Target, a DUF7674 family protein from Chitinophagaceae: MLNQYEVPALIADEFPEIREPLAKLSNNGNITKVVEVFARYTEENVHDHNLHIVEKCMKLADRIYVKGNEIVKNAIENVFIFSFSTMRHLCNRVEWRIIQARIPVTLYSTYIKQVNHSED

Starting antibody Fv (each chain numbered sequentially; H: marks heavy, L: light, and target residues are unprefixed): VH: EVQLVESGGGLVRPGRSLRLSCTVSGFKRGFPIISWVRQAPGKGLEWISFINSKKYGATKEYAASVKGRFTISRDDSKNIAYLQMNSLKTEDTAVYYCTRNKTGPGLPGIPIGMDVWGQGTTVTVSS VL: DIQMTQSPSSLSASVGDRVTITCRTSQDTDDLLAWYQQKPGKAPKLLIFDDTILKTGVPSRFSGSGSGTVFTLTISSLQPEDFAAYYCQQNDPTSLTFGQGTRLEIK

Structure prediction before any mutation:
Amino acid sequence: MLNQYEVPALIADEFPEIREPLAKLSNNGNITKVVEVFARYTEENVHDHNLHIVEKCMKLADRIYVKGNEIVKNAIENVFIFSFSTMRHLCNRVEWRIIQARIPVTLYSTYIKQVNHSED
Amino acid sequence: EVQLVESGGGLVRPGRSLRLSCTVSGFKRGFPIISWVRQAPGKGLEWISFINSKKYGATKEYAASVKGRFTISRDDSKNIAYLQMNSLKTEDTAVYYCTRNKTGPGLPGIPIGMDVWGQGTTVTVSS
Amino acid sequence: DIQMTQSPSSLSASVGDRVTITCRTSQDTDDLLAWYQQKPGKAPKLLIFDDTILKTGVPSRFSGSGSGTVFTLTISSLQPEDFAAYYCQQNDPTSLTFGQGTRLEIK
Repeated sequence: MLNQYEVPALIADEFPEIREPLAKLSNNGNITKVVEVFARYTEENVHDHNLHIVEKCMKLADRIYVKGNEIVKNAIENVFIFSFSTMRHLCNRVEWRIIQARIPVTLYSTYIKQVNHSED
Repeated sequence: EVQLVESGGGLVRPGRSLRLSCTVSGFKRGFPIISWVRQAPGKGLEWISFINSKKYGATKEYAASVKGRFTISRDDSKNIAYLQMNSLKTEDTAVYYCTRNKTGPGLPGIPIGMDVWGQGTTVTVSS
Repeated sequence: DIQMTQSPSSLSASVGDRVTITCRTSQDTDDLLAWYQQKPGKAPKLLIFDDTILKTGVPSRFSGSGSGTVFTLTISSLQPEDFAAYYCQQNDPTSLTFGQGTRLEIK
């Protein structure tokens, strides 16, 4: 299983432009803040219409989610998947359908459960 | 479980005032976004007013049909939302529902659907 | 100010039929669409929100679709409990306008 200390390097290797902020976080195991950096990067690329990069983010998030230990899985659920509602707001309906079609089923099914139970 | 209960309906003459209450219970993270929706006899649903959560400024919106006459408010310490209805007209005759507006996980303060409804309270405005 | 127009206003159908109800908005917005079911004497019930997402507990025979200014609610195989009024609603943060409704009756 993938642990919280392995995740920063995994993300930085795929997305070198966020390597520096991830490196600042890697020595304390704060997986929530690591995934926050990753989620904000993904949101920026949604806003900027960089859909190829968004798809790469979704695929990596899925791999981290599926292979992660419980702490890593919780961070992906509560930060990355949680931000899908924000991503929907950052693009138009046509762009969202393109992105939605590229979201791995594992992540999207979790999102559907979250949004149905997001009342408190 | 989340519950909404309306009260304060009744028979009033045109030009008079009435205050509806919506008592909210079962919410774990505080008092939610509340809307009022009305339905005249044999007619469709009409959204009336919306008040956001206190965290997002308790901002208020009104349908054009009631703007200037109705005032929505909330008292988070009592878990009650109010609809003050002034200058009532016969066309205000309806069942009044309070509703909770669901939001997305990352979209605080933005309503995406009314997922909890009260049973309604009847307001009749007639001479 | 966005107007929501549903069609048809009234529809008769038989159990097992495929039924489609259309909602047209007066302008193209990115606001999320919701669909509600209301039975006589009861409060409305949320079926679908965010254009296509089913509320938990809503049968999978219900689906939502559409884009631009035209949105549809589809019931793939009508059941006896589906005879009700149906409303679409747009969720502009400044206005939560409902369509005028569609009454679905047993044939």

All structures and binding effects here are computed predictions, not measurements.

## Candidate 1

L:D31Y+L:L32G+L:K55R replaces residues that, respectively, hydrogen-bond Arg93 through the backbone, rest against Arg88 and graze Asn116. In the model this seems to help binding, and it becomes the baseline. L:Tyr31 keeps its bond and meets His89, while L:Arg55 hydrogen-bonds the Asn116 backbone. These gains may outweigh the packing lost at L:Gly32.

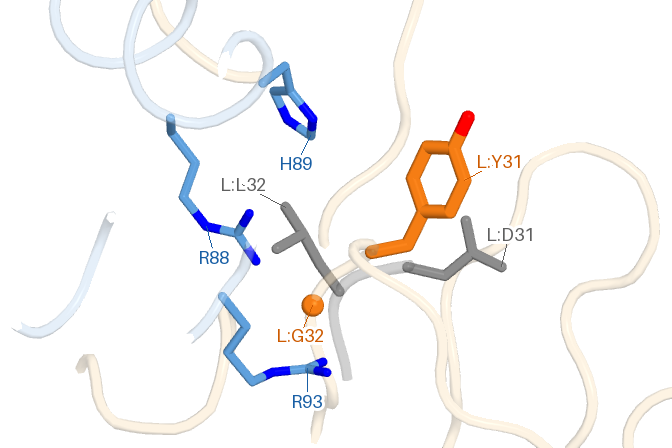
L:D31Y+L:L32G near Arg88, His89 and Arg93, with old side chains gray, new ones orange and target residues blue. In every panel, a dashed line is a polar contact in that particular model; the discussion ignores those that don't recur across predictions.

## Candidate 2

H:P32E+H:G106L+L:G32Q changes a proline without steady contacts and two glycines, one grazing Phe82, the other Arg88 and Arg93. The model suggests much lower affinity than the baseline's. No reliable complex emerges, perhaps because the glycine sites lack room for these side chains.

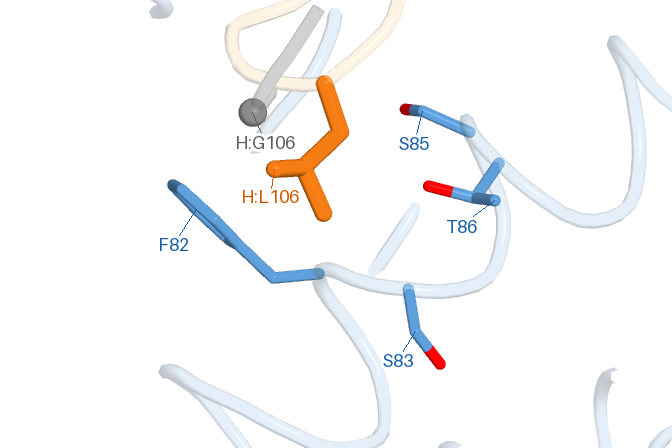
H:G106L near Phe82, Ser85 and Thr86.

## Candidate 3

H:L107V+H:I112L+L:D51Y alters packing against Ser85 and His89, a faint Val115 contact, and salt bridges to Arg93 and Arg97. With these mutations in place, predicted binding falls. L:Tyr51 lies against Arg93, but both bridges and two backbone bonds to Arg93 disappear, implicating the lost negative charge.

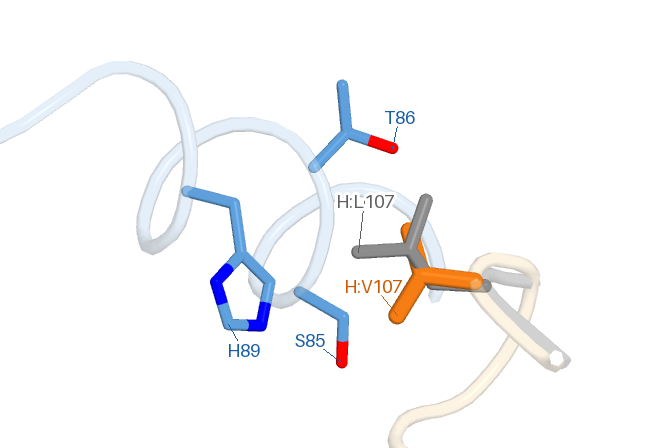
H:L107V near Ser85, Thr86 and His89.

## Candidate 4

H:K102R+H:G104Y+L:I53V replaces a lysine bonded to the Val115 and Asn116 backbones, a glycine grazing Ser85 and Ser118, and an isoleucine against Ile112. The prediction places it about level with the baseline, which stays. H:Arg102 bridges to Asp120 and H:Tyr104 meets Ser85 and His89, but losing the Val115 bond and L:Tyr31's His89 contact may cancel these gains.

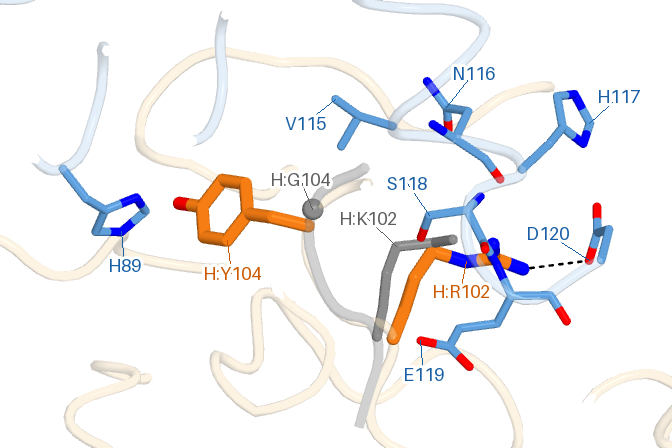
H:K102R+H:G104Y near His89, Asn116 and Asp120.

## Candidate 5

H:T103H+L:D30Q+L:L33E changes a threonine backbone-bonded to Ser118, an aspartate contacting Arg88, Asn92 and Arg93, and a leucine grazing Arg93. Here, computed affinity slips. L:Gln30 trades the Asn92 and Arg93 contacts for bonds to the His89 and Cys91 backbones, possibly a poor exchange. Contacts at the other two sites persist.

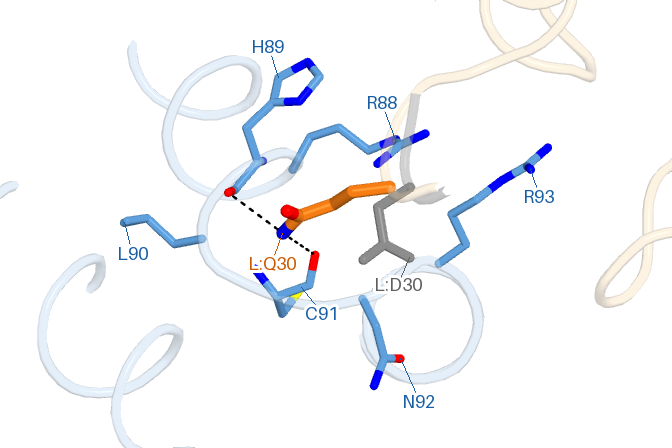
L:D30Q near Arg88 through Arg93.

## Candidate 6

H:R29K+L:D50R+L:R55E alters faint contacts with Glu119 and Asp120, an Arg88 salt bridge and an Asn116 hydrogen bond. This candidate is predicted to bind far more loosely, with no dependable pose. The charge reversals are plausible causes, especially L:Arg50, which could repel Arg88.

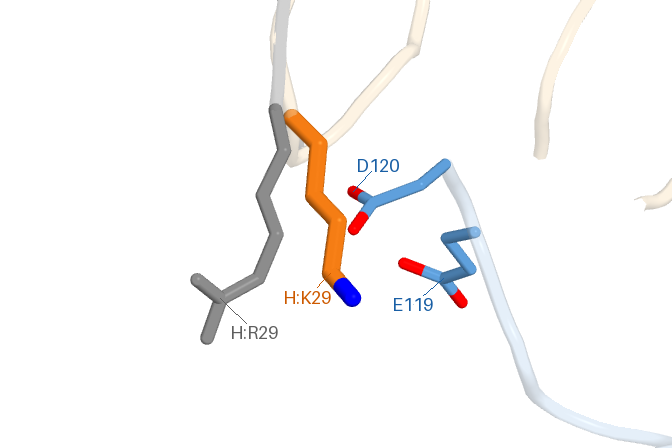
H:R29K near Glu119 and Asp120, laid onto the baseline's pose.

## Candidate 7

H:R29K+H:P105Y+L:T52L replaces the arginine grazing Glu119 and Asp120, a proline against Phe82, Gln114 and Val115, and a threonine skimming Arg97. The combination seems to hurt modelled binding. L:Leu52 settles against Arg97 and H:Arg100 bridges to Asp120, but H:Tyr105 leaves Val115 for Ser118 and H:Thr103 loses its Ser118 bond. Proline's compact, rigid ring may suit this loop better.

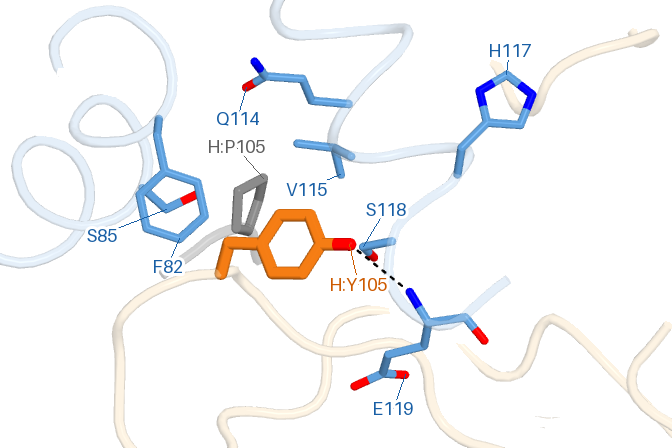
H:P105Y near Phe82, Gln114, Val115 and Ser118.

## Candidate 8

L:F49P+L:D51L+L:R55G removes a ring against Val115 and Asn116, the acid bridging Arg93 and Arg97, and an arginine bonded to Asn116. The model suggests a steep drop in affinity and cannot place the antibody confidently. Stripping three interacting side chains together probably leaves the light chain poorly anchored.

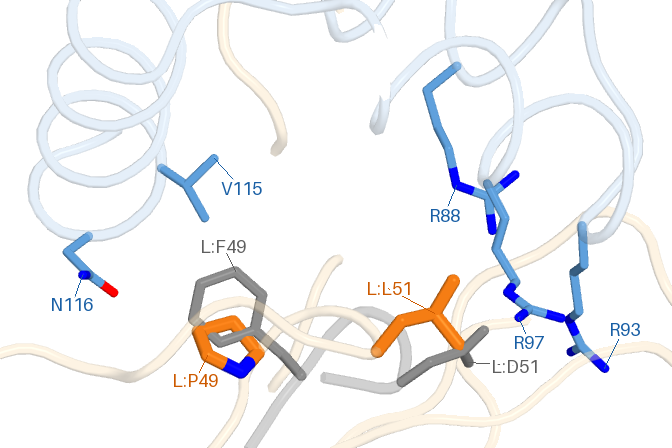
L:F49P+L:D51L near Arg93, Arg97, Val115 and Asn116.

## Candidate 9

H:P105V+H:L107Q+L:D51H changes the proline against Phe82, Gln114 and Val115, the leucine against Ser85 and His89, and the aspartate pairing with Arg93 and Arg97. With these in place, predicted binding falls sharply. The pose is uncertain, though lost charge pairing and a looser heavy-chain loop could both contribute.

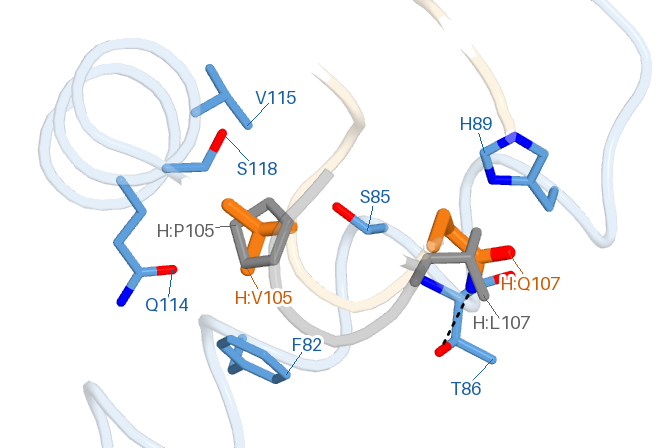
H:P105V+H:L107Q near Phe82, Ser85, His89 and Val115.

## Candidate 10

H:S53K+H:G104L+H:G109D changes sites with no steady contacts apart from H:Gly104 brushing Ser85 and Ser118. The prediction places it above the baseline, which it replaces. H:Lys53 forms a salt bridge with Glu119, H:Leu104 meets Ser85 and H:Arg29 bonds to the Asp120 backbone, while H:Asp109 finds no lasting partner. Added charge pairing and packing likely outweigh contacts lost at His89, Asn92 and Val115.

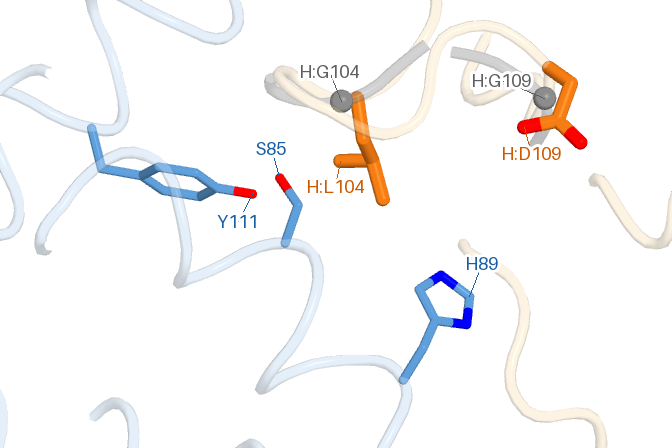
H:G104L+H:G109D near Ser85, His89 and Tyr111.

## Candidate 11

H:L107H+H:I110A+L:T29N alters packing against Ser85 and His89, a faint His89 contact and a backbone bond to Arg93. Where these mutations are made, computed affinity climbs, and all three join the baseline. H:His107 retains the packing and hydrogen-bonds Thr86, which leucine's side chain cannot do. That may help, as may new bonds from H:Asp109 to His89 and H:Lys102 to Val115. H:Leu104 shifts from Ser85 to Arg88.

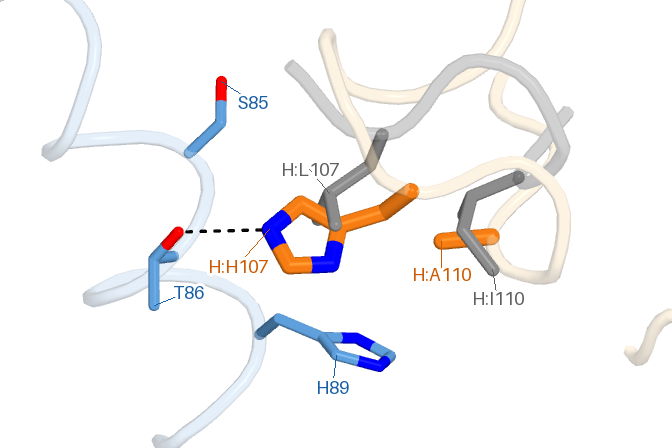
H:L107H+H:I110A near Ser85, Thr86 and His89.

## Candidate 12

H:A58G+H:N101D+L:P93R changes three residues lacking steady target contacts. The candidate is expected to bind more loosely. H:Asp101 grazes the like-charged Asp120. Although new bonds form elsewhere, H:Lys102 loses its Asn116 bond, and L:Asn29 and L:Tyr31 lose theirs to Arg93, suggesting indirect loop shifts.

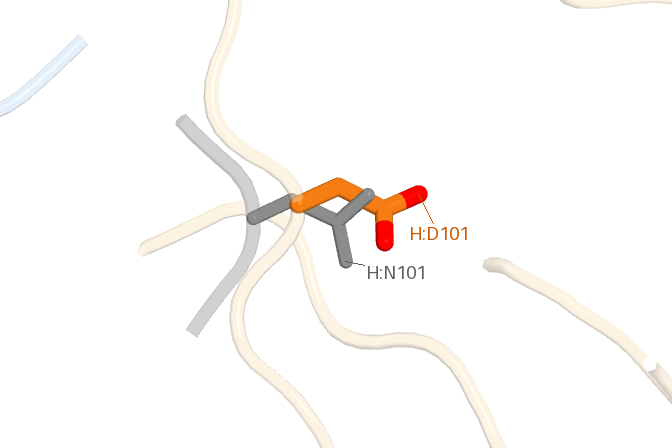
H:N101D, with no target residue close enough to draw.

## Candidate 13

H:K102H+L:I53L+L:L54Y replaces the lysine bonded to Val115, Asn116 and Ser118, the isoleucine against Ile112, and a leucine backbone-bonded to Asn116. The model suggests far lower affinity. H:His102 lacks the Asn116 bond and H:Asp109 loses its His89 bond, yet most contacts survive and L:Leu53 adds Tyr108. The contacts do not explain so large a drop.

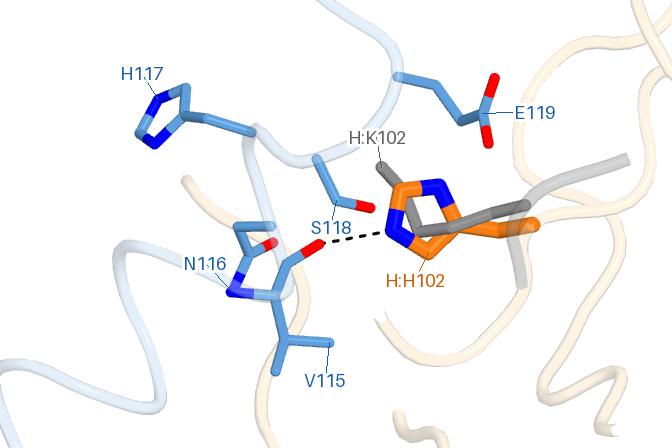
H:K102H near Val115 through Glu119.

## Candidate 14

H:D109E+L:N29S+L:F49I alters a His89 hydrogen bond, a backbone bond to Arg93, and packing against Val115 and Asn116. With these in place, predicted binding stays roughly level, and the baseline is retained. H:Glu109 only brushes His89, L:Ser29 keeps its bond and L:Ile49 reaches only Val115. A new salt bridge from H:Lys102 to Asp120 may help compensate.

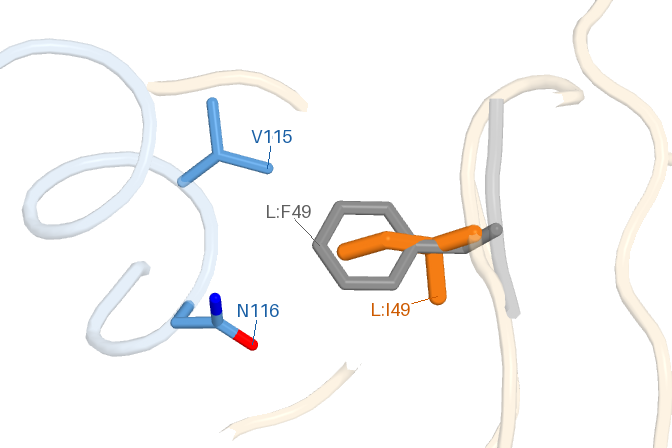
L:F49I near Val115 and Asn116.

## Candidate 15

H:R29L+H:D109Q+L:L54H replaces residues hydrogen-bonded to Asp120, His89 and Asn116, respectively. The prediction places it below the baseline. L:His54 keeps its backbone bond, but H:Leu29 merely rests against Glu119 and H:Gln109 disengages, so the two lost bonds are a likely cause.

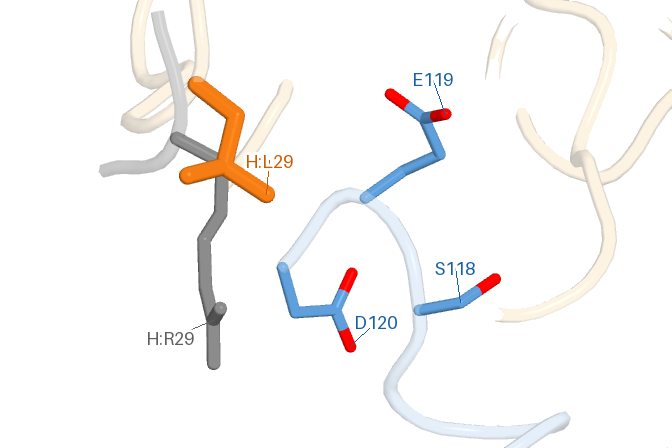
H:R29L near Ser118, Glu119 and Asp120.

## What the predictions favor

Candidate 11, which also carries the mutations of candidates 1 and 10, is best overall, with predicted binding far better than the start's: VH: EVQLVESGGGLVRPGRSLRLSCTVSGFKRGFPIISWVRQAPGKGLEWISFINKKKYGATKEYAASVKGRFTISRDDSKNIAYLQMNSLKTEDTAVYYCTRNKTLPGHPDAPIGMDVWGQGTTVTVSS VL: DIQMTQSPSSLSASVGDRVTITCRTSQDNDYGLAWYQQKPGKAPKLLIFDDTILRTGVPSRFSGSGSGTVFTLTISSLQPEDFAAYYCQQNDPTSLTFGQGTRLEIK

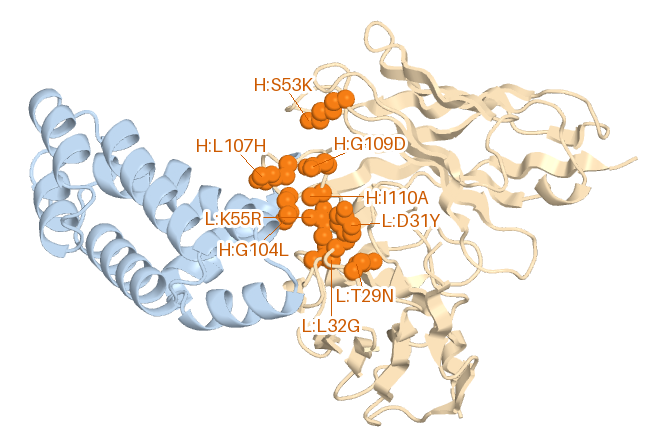
The final complex, with the target pale blue, the binder pale orange and mutated side chains as orange spheres.

Because mutations come in threes, individual preferences are inferences. The predictions favor complementary charge at two patches: L:Asp50 and L:Asp51 against Arg88, Arg93 and Arg97, and H:Arg29, H:Lys53 and H:Arg100 against Glu119 and Asp120.

In the third heavy-chain loop, they favor compact H:Pro105 against Phe82 and Val115, nonpolar H:Leu104 along Arg88, and hydrogen-bonding H:His107 and H:Asp109 at Thr86 and His89. Asn116 takes bonds from the long, basic H:Lys102 and L:Arg55. Hydrophobic L:Phe49 and L:Ile53 cover Val115 and Ile112, and somewhat smaller nonpolar replacements appear tolerated.

The predictions discourage removing or reversing the light-chain acids, replacing H:Pro105, and enlarging H:Gly106 and L:Gly32 together.